Nanobody substitutions against a Patescibacteria response regulator

The target was a response regulator, or possibly one domain of it, from the Patescibacteria group. The site spanned a helical face and neighbouring loops, mixing hydrophobic and charged side chains. All structures and binding effects described here were predicted, not measured.

Target sequence: MDKNVFLIEDDRFLREMLSQKLSEQKIKVDVAMDGKTALEMVKTIKPDLVLSDLLLPDVDGFDILAEIQKNPNFANVPVLVLSNLDRMEDIKRAKDLGAKDFMVKSNFTSNEIVAKVKEFLKI

Starting nanobody: QVQLVESGGGSVQPGGSLRLSCVVSGYTSGIYLMGWFRQVPGKGLEWVSGIERASGDAYYADSVKGRFTISQDNAKNTVYLQMNSLKPEDTAMYYCAATVLDSRTRRYKEYWGKGTQVTVSS

Predicted starting complex, target first:
Amino acid sequence: MDKNVFLIEDDRFLREMLSQKLSEQKIKVDVAMDGKTALEMVKTIKPDLVLSDLLLPDVDGFDILAEIQKNPNFANVPVLVLSNLDRMEDIKRAKDLGAKDFMVKSNFTSNEIVAKVKEFLKI
Amino acid sequence: QVQLVESGGGSVQPGGSLRLSCVVSGYTSGIYLMGWFRQVPGKGLEWVSGIERASGDAYYADSVKGRFTISQDNAKNTVYLQMNSLKPEDTAMYYCAATVLDSRTRRYKEYWGKGTQVTVSS
Repeated sequence: MDKNVFLIEDDRFLREMLSQKLSEQKIKVDVAMDGKTALEMVKTIKPDLVLSDLLLPDVDGFDILAEIQKNPNFANVPVLVLSNLDRMEDIKRAKDLGAKDFMVKSNFTSNEIVAKVKEFLKI
Repeated sequence: QVQLVESGGGSVQPGGSLRLSCVVSGYTSGIYLMGWFRQVPGKGLEWVSGIERASGDAYYADSVKGRFTISQDNAKNTVYLQMNSLKPEDTAMYYCAATVLDSRTRRYKEYWGKGTQVTVSS
């Protein structure tokens, strides 16, 4: 099935790596390179899953989670956080804002990240 | 904080091979990803290949898949790009780059080498 992931990530290498790994699994990827672009895309995009960083150069990533949580078009869209934030308070806050899972980047390989995405996409 | 030095560029005939090296120094323990970008004059940067430092997993742009091989020697803090079956369209400045975790800010920073020229011409 052609699933679509909305990837919010400002690191170019990580964007390219994840996009290629997901594409190899027949998953289409729409990318936002910063928070302002992500907030604009949230207005119109209809992904099957959001994979989002919280540490972005321009906006607070928690504000993006909050905007997604408010948007009824995302009501059934799982949001997974991929971030180097690792404090319990940050993890709890992300989950309170609707994140289904929180992955600390340094704890996961790219293959493990893709496996988690496929799990939530049920493929 | 991280320095990247490329070498191995040069001129080669179509069908030839080159091996690029990128030596990394400084704060290397925070490196998450390394790899290569290239730039043809008048065009934007194009991603070529990358390697995930911890797992050794390698990734390639479609335009180079099957012809280029990225590898690493962690003991020497060096990343290699073996380029085989070179075509004129592979002519570009090749940049080594690294994604490094800044533990203070917990954001990734990109570090870039100064580039090494690859020219493929008949």

Numbering is sequential along each chain, not an antibody scheme. Every substitution was made in the binder and compared with the baseline, the best design up to that point.

The first variant combined Gly35Leu in CDR1 with Ala97Trp in CDR3. Gly35 had grazed the target's Phe13, and Ala97 had packed against it. Applied to this binder, the pair yielded a far looser predicted complex and was dropped. No reliable pose emerged. Two larger side chains probably crowded the space that received the target's ring.

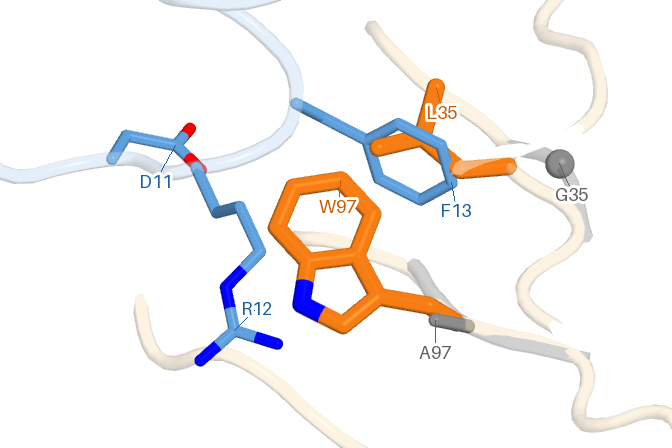
Ala97Trp and Gly35Leu, laid onto the earlier pose near the target's Asp11, Arg12 and Phe13, with old side chains gray, new ones orange and target residues blue. In every panel, a dashed line is a polar contact in that particular model; the text counts only contacts that most of the models share.

Tyr59Leu in CDR2 came with Tyr108Phe in CDR3. Tyr59 had packed on the target's Met17 and Lys21 and hydrogen-bonded to its Ser110, while Tyr108 lay against the target's Asp11, Leu14 and Lys105. Put simply, the binder was predicted to stick about as before, and the baseline stood. Leu59 kept the packing without the hydrogen bond, and Phe108 traded the target's Leu14 for Asn84. Neither hydroxyl seemed essential.

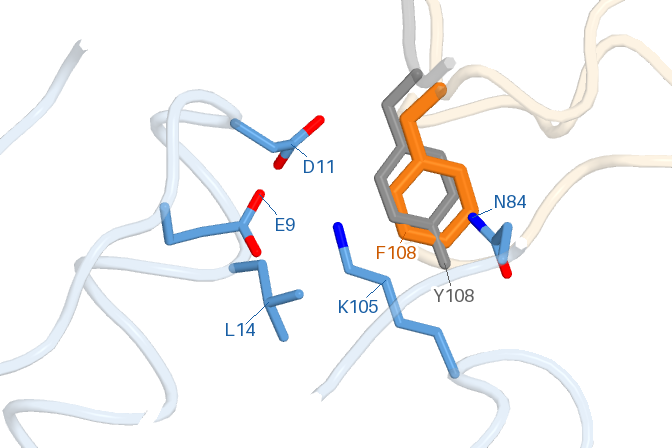
Tyr108Phe among the target's Asp11, Leu14, Asn84 and Lys105.

Gly35Ser, beside the target's Phe13, was paired with Tyr108Trp, at the contact with the target's Asp11, Leu14 and Lys105. Under this variant, the modelled interaction was disfavoured, and both were discarded. The pose was too uncertain to interpret, though either enlargement might have caused crowding.

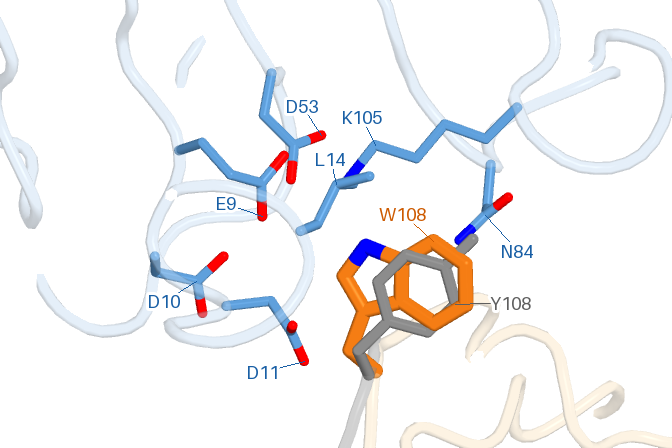
Tyr108Trp near the target's Asp11, Leu14 and Lys105.

Met34Phe changed a CDR1 residue that only brushed the target's Phe13, and Tyr108Gln removed the ring beside the target's Lys105. Following these substitutions, the predicted complex was less stable, so neither was kept. Gln108 hydrogen-bonded to the target's Glu9, Asp10 and Lys105, but binder Arg107 lost its salt bridge to Asp10. The new bonds may not have repaid the lost ring packing, or Phe34 may have strained the nanobody's core.

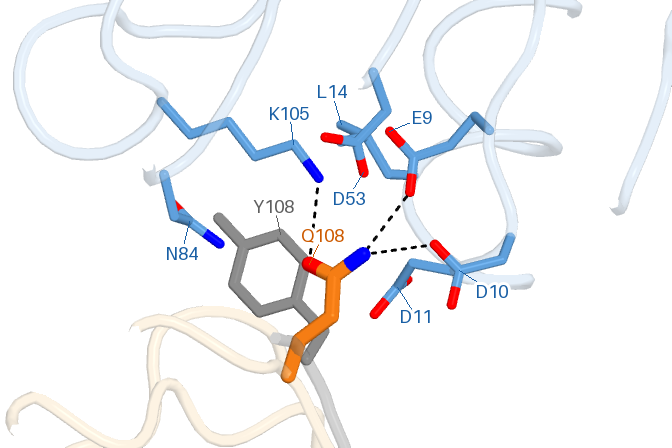
Tyr108Gln near the target's Glu9, Asp10, Asp11 and Lys105.

Leu33Trp altered a CDR1 residue packed on the target's Phe13, Leu14 and Met17. Its partner, Glu52Thr, altered a CDR2 residue that lay on the target's Thr109 and hydrogen-bonded to its Ser110. Introducing them brought a decline in predicted binding, and the baseline stayed. No dependable pose was found. Tryptophan may have been too bulky for the hydrophobic patch, or threonine too short to reach the serine.

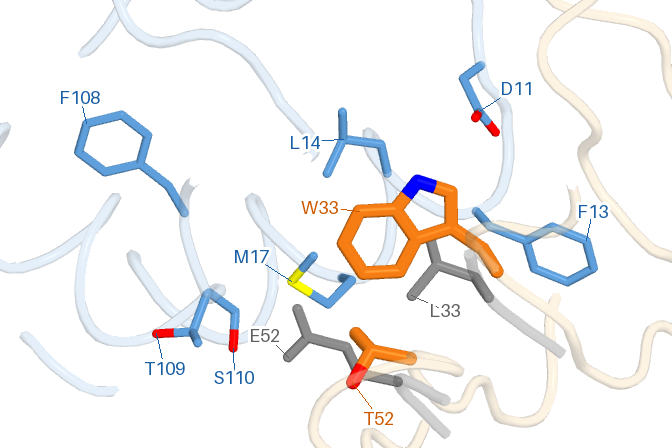
Leu33Trp and Glu52Thr near the target's Phe13, Leu14, Met17, Thr109 and Ser110.

Tyr32Arg in CDR1 and Tyr108Asp replaced rings that both touched the target's Leu14. Applied together, they yielded a tighter predicted binder, which became the baseline. Arg32 hydrogen-bonded to the target's Asn84 and Lys105 backbone. Asp108 formed a salt bridge with that lysine and also bonded to Asn84. These polar pairings apparently outweighed the repulsion from the target's nearby Glu9, Asp11 and Asp53, although neither substitution could be credited alone.

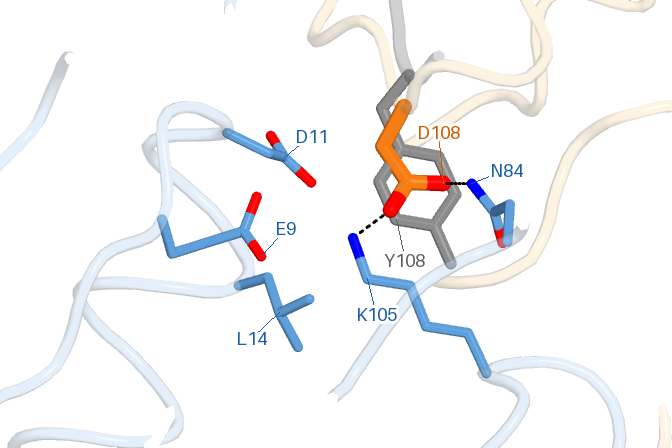
Tyr108Asp among the target's Glu9, Asp11, Asn84 and Lys105.

Tyr59His changed the ring resting on the target's Met17, Lys21, Ser110 and Asn111, and Asp108Trp replaced the partner of the target's Lys105. In short, this binder was predicted to stick far less tightly and was set aside. It had no trustworthy pose. Exchanging a salt bridge for a bulky ring was a plausible cause, but the histidine could also have contributed.

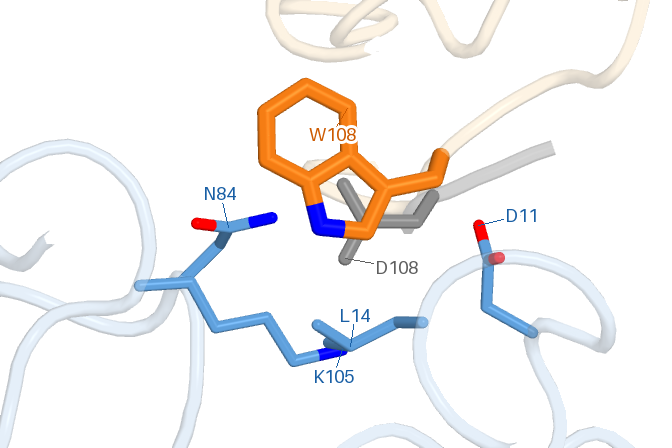
Asp108Trp near the target's Asp11, Leu14, Asn84 and Lys105.

Met34Thr, at the edge of the target's Phe13, accompanied Thr99Asp in CDR3, where the threonine had hydrogen-bonded to the target's Asp11. Under this variant, the computed interaction was essentially unaffected, and the baseline was retained. Asp99 lost the bond and sat near a like charge. Its new packing on Phe13, and a salt bridge from binder Glu110 to the target's Arg12, may have compensated.

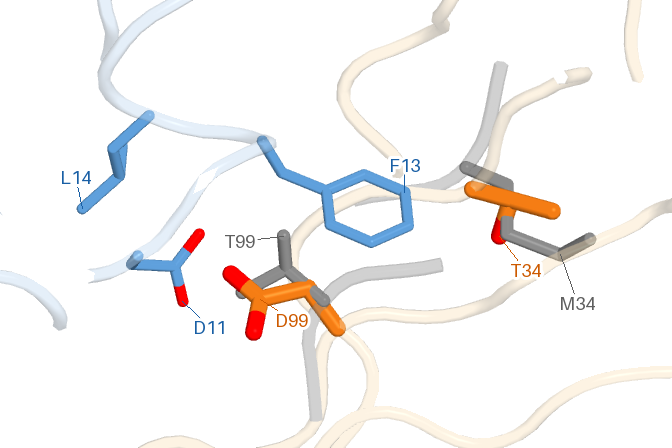
Thr99Asp and Met34Thr near the target's Asp11, Phe13 and Leu14.

Ala98Gly and Arg107Tyr both lay in CDR3. Ala98 had skimmed the target's Phe13, while Arg107 had formed a salt bridge with the target's Asp10 and packed on its Leu55 and Pro57. Following the substitutions, the modelled complex was much less stable, and they were abandoned. Tyr107 kept only the Leu55 contact, and Gly98 had no steady partner. Losing a positive charge beside an acidic loop probably hurt, and glycine may have loosened CDR3.

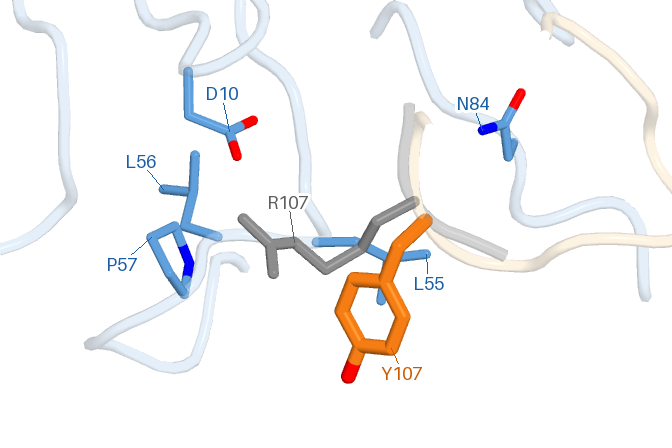
Arg107Tyr near the target's Asp10, Leu55, Leu56 and Pro57.

Arg32Trp replaced a hydrogen-bond donor to the target's Asn84 and Lys105 backbone. It came with Arg106Leu in CDR3, whose own backbone had bonded to Asn84. Introducing the pair lowered predicted binding, leaving the baseline unchanged. Leu106 preserved the backbone bond, whereas Trp32 packed on the target's Leu14 and Lys105 without hydrogen bonding. Packing seemed a poor replacement, though the binder had also shed positive charge.

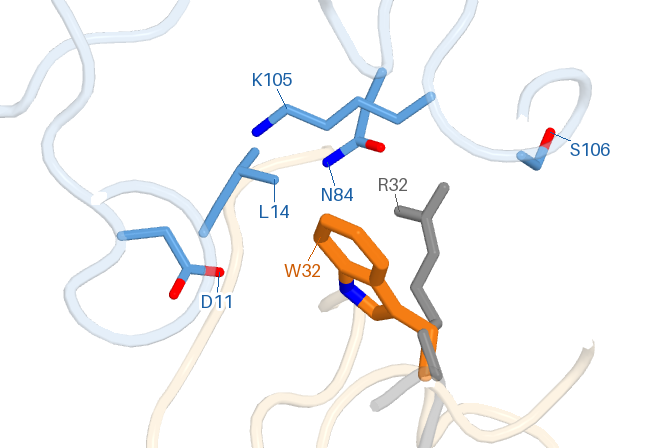
Arg32Trp near the target's Leu14, Asn84 and Lys105.

Asp102Gly and Thr105Gly removed side chains from CDR3. Asp102 had no consistent target contact, and Thr105 only grazed the target's Leu55. Applied to the baseline, they yielded tighter predicted binding and were carried forward. The glycines made only light contacts, around the target's Asn84, but binder Leu101 now packed on the target's Lys105 and Ser106. Binder Arg32 exchanged its bond to Asn84 for one to the target's Phe108 backbone. Added flexibility may have let the loop settle more closely.

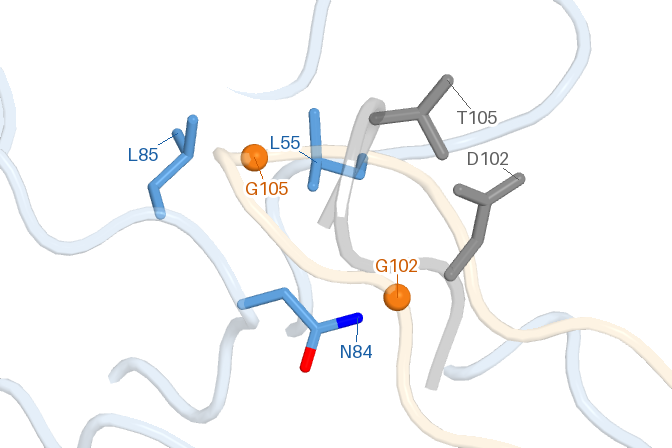
Thr105Gly and Asp102Gly near the target's Leu55, Asn84 and Leu85, with the old binder laid onto the new pose.

Tyr59Ser replaced the residue contacting the target's Met17, Lys21 and Ser110, while Arg104Pro changed a CDR3 residue with no stable target contact. Put simply, the binder was predicted to stick more tightly, and it became the baseline. Ser59 still touched Met17, and Pro104 packed on the target's Asp86. Binder Asp57 gained a salt bridge to Lys21, and binder Trp47 reached Met17. The serine may have made room for these neighbours, and the proline may have steadied the loop.

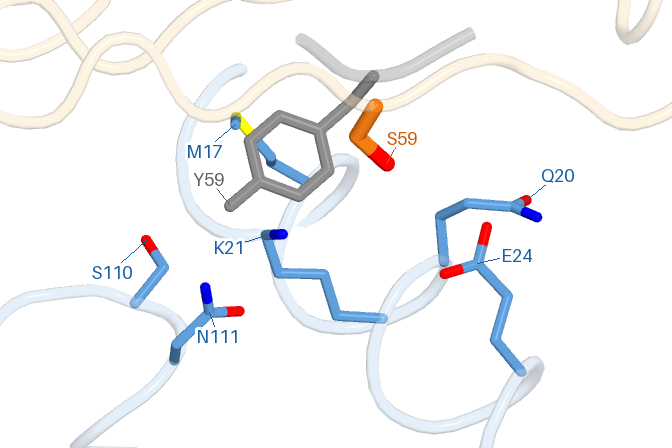
Tyr59Ser near the target's Met17, Lys21, Ser110 and Asn111.

Gly35Asn and Gly102Pro replaced glycines lying lightly against the target's Phe13 and Asn84, respectively. Under this variant, the predicted interaction was strongly disfavoured, and it was dropped. Asn35 packed on Phe13, but binder Trp47 lost contact with that ring and the target's Met17. The asparagine probably disturbed the seating of Phe13, while proline may have restricted the CDR3 backbone.

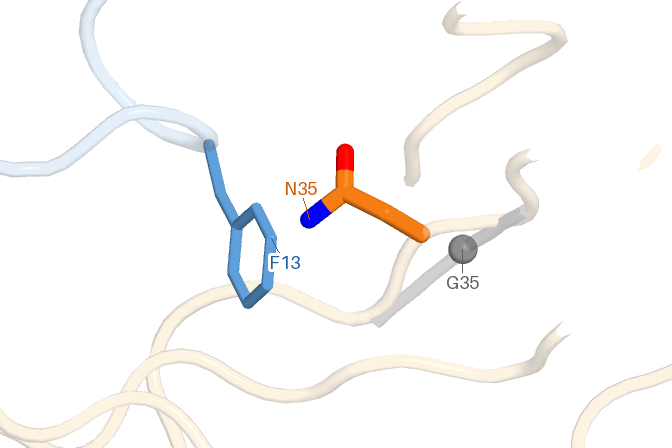
Gly35Asn beside the target's Phe13.

Thr99Asn altered a hydrogen-bond partner of the target's Asp11, and Asp108His altered the residue bonded to the target's Asn84 and Lys105. Following this pair, the computed complex was less stable, so the baseline held. Asn99 kept the bond to Asp11, but His108 merely packed on the target's Asp10 and Asp11. The missing bonds to Asn84 and Lys105 were the likelier cause.

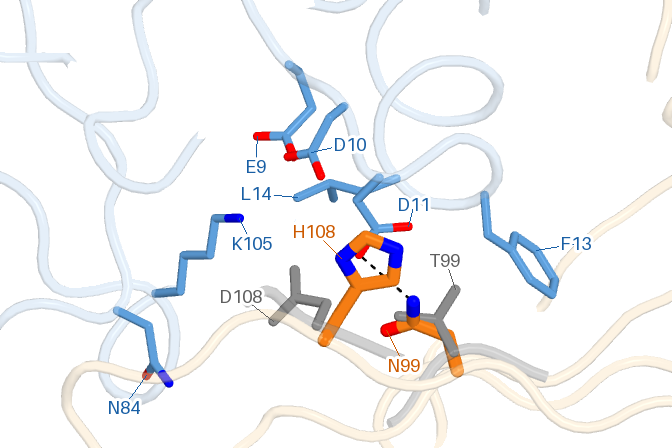
Asp108His and Thr99Asn near the target's Asp10, Asp11, Phe13, Asn84 and Lys105.

Ile51Phe in CDR2 and Gly102Leu enlarged residues with marginal contacts to the target's Met17 and Asn84, respectively. Introducing them gave a decline in predicted binding, and neither was retained. Neither side chain gained packing on the target, and binder Leu45 lost a backbone hydrogen bond to the target's Arg12. The contacts explained little, though position 102 may have needed glycine's flexibility.

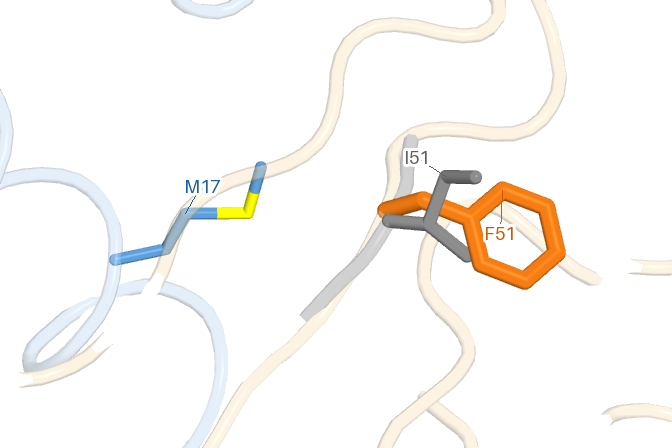
Ile51Phe beside the target's Met17.

Gly35Ser, next to the target's Phe13, was combined with Asp108Asn at the salt bridge to the target's Lys105. Applied to this binder, they yielded a looser predicted complex and were discarded. Asn108 hydrogen-bonded to the target's Asp11 and Asn84 but lost the bridge, and binder Trp47 again came away from Phe13. Either loss could have outweighed the relief of charge repulsion.

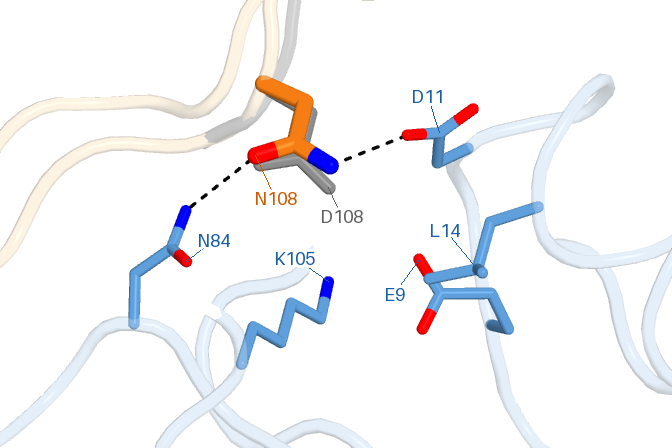
Asp108Asn among the target's Glu9, Asp11, Asn84 and Lys105.

Arg32Gly removed a side chain bonded to the target's backbone at Lys105 and Phe108. Asp57Glu lengthened the CDR2 partner of the target's Lys21 and Asn111. In short, the binder was predicted to stick less tightly, and the baseline remained. Glu57 kept both interactions, while Gly32 made no lasting contact and binder Leu101 left Lys105. This pointed to the missing arginine as the more probable cause.

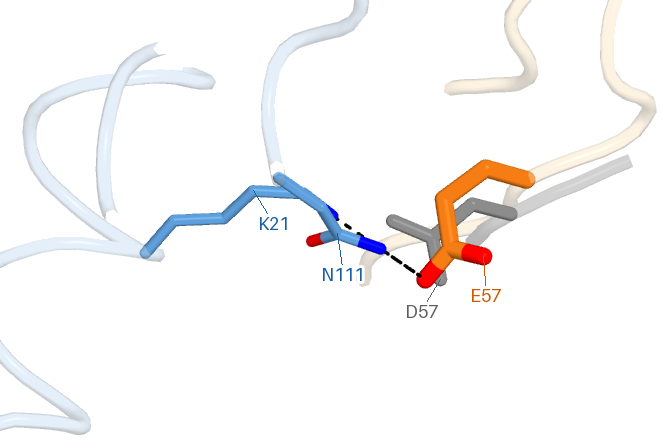
Asp57Glu beside the target's Lys21 and Asn111.

The best design overall carried Tyr32Arg, Tyr59Ser, Asp102Gly, Arg104Pro, Thr105Gly and Tyr108Asp. It was predicted to bind far better than the starting nanobody, with a confidently modelled interface.

Final nanobody: QVQLVESGGGSVQPGGSLRLSCVVSGYTSGIRLMGWFRQVPGKGLEWVSGIERASGDASYADSVKGRFTISQDNAKNTVYLQMNSLKPEDTAMYYCAATVLGSPGRRDKEYWGKGTQVTVSS

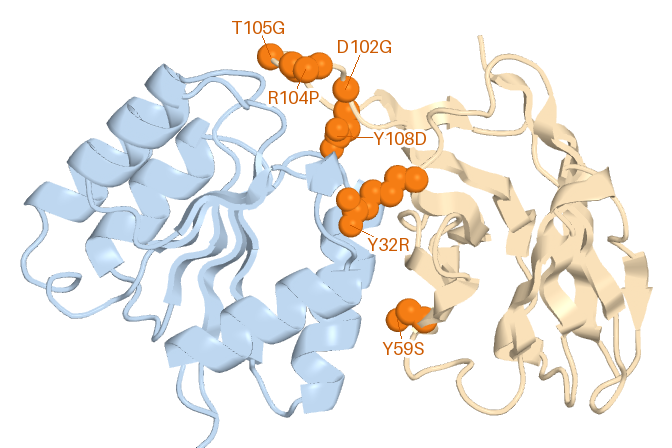
The final complex, with the target pale blue, the binder pale orange and side chains that differ from the start as orange spheres.

The predictions favoured a hydrophobic seat for the target's Phe13 and Met17, built from binder Leu33, Phe37, Trp47 and Ala97, with glycine left at position 35. Around it they favoured matched charges: binder Asp108 with the target's Lys105, Arg107 with its Asp10, and Asp57 with its Lys21. Hydrogen bonds from binder Arg32 to the target's backbone, and from Glu52 to its Ser110, were also part of the preferred interface. Serine suited position 59, and the CDR3 tip fared best with Gly102, Pro104 and Gly105.

Because substitutions came in pairs, these individual preferences remained inferences. On that evidence, the changes to avoid were added bulk at binder positions 33, 35 and 97, tryptophan at 108, replacing Gly102, and giving up the charged side chains of Arg32, Arg107 or Asp108.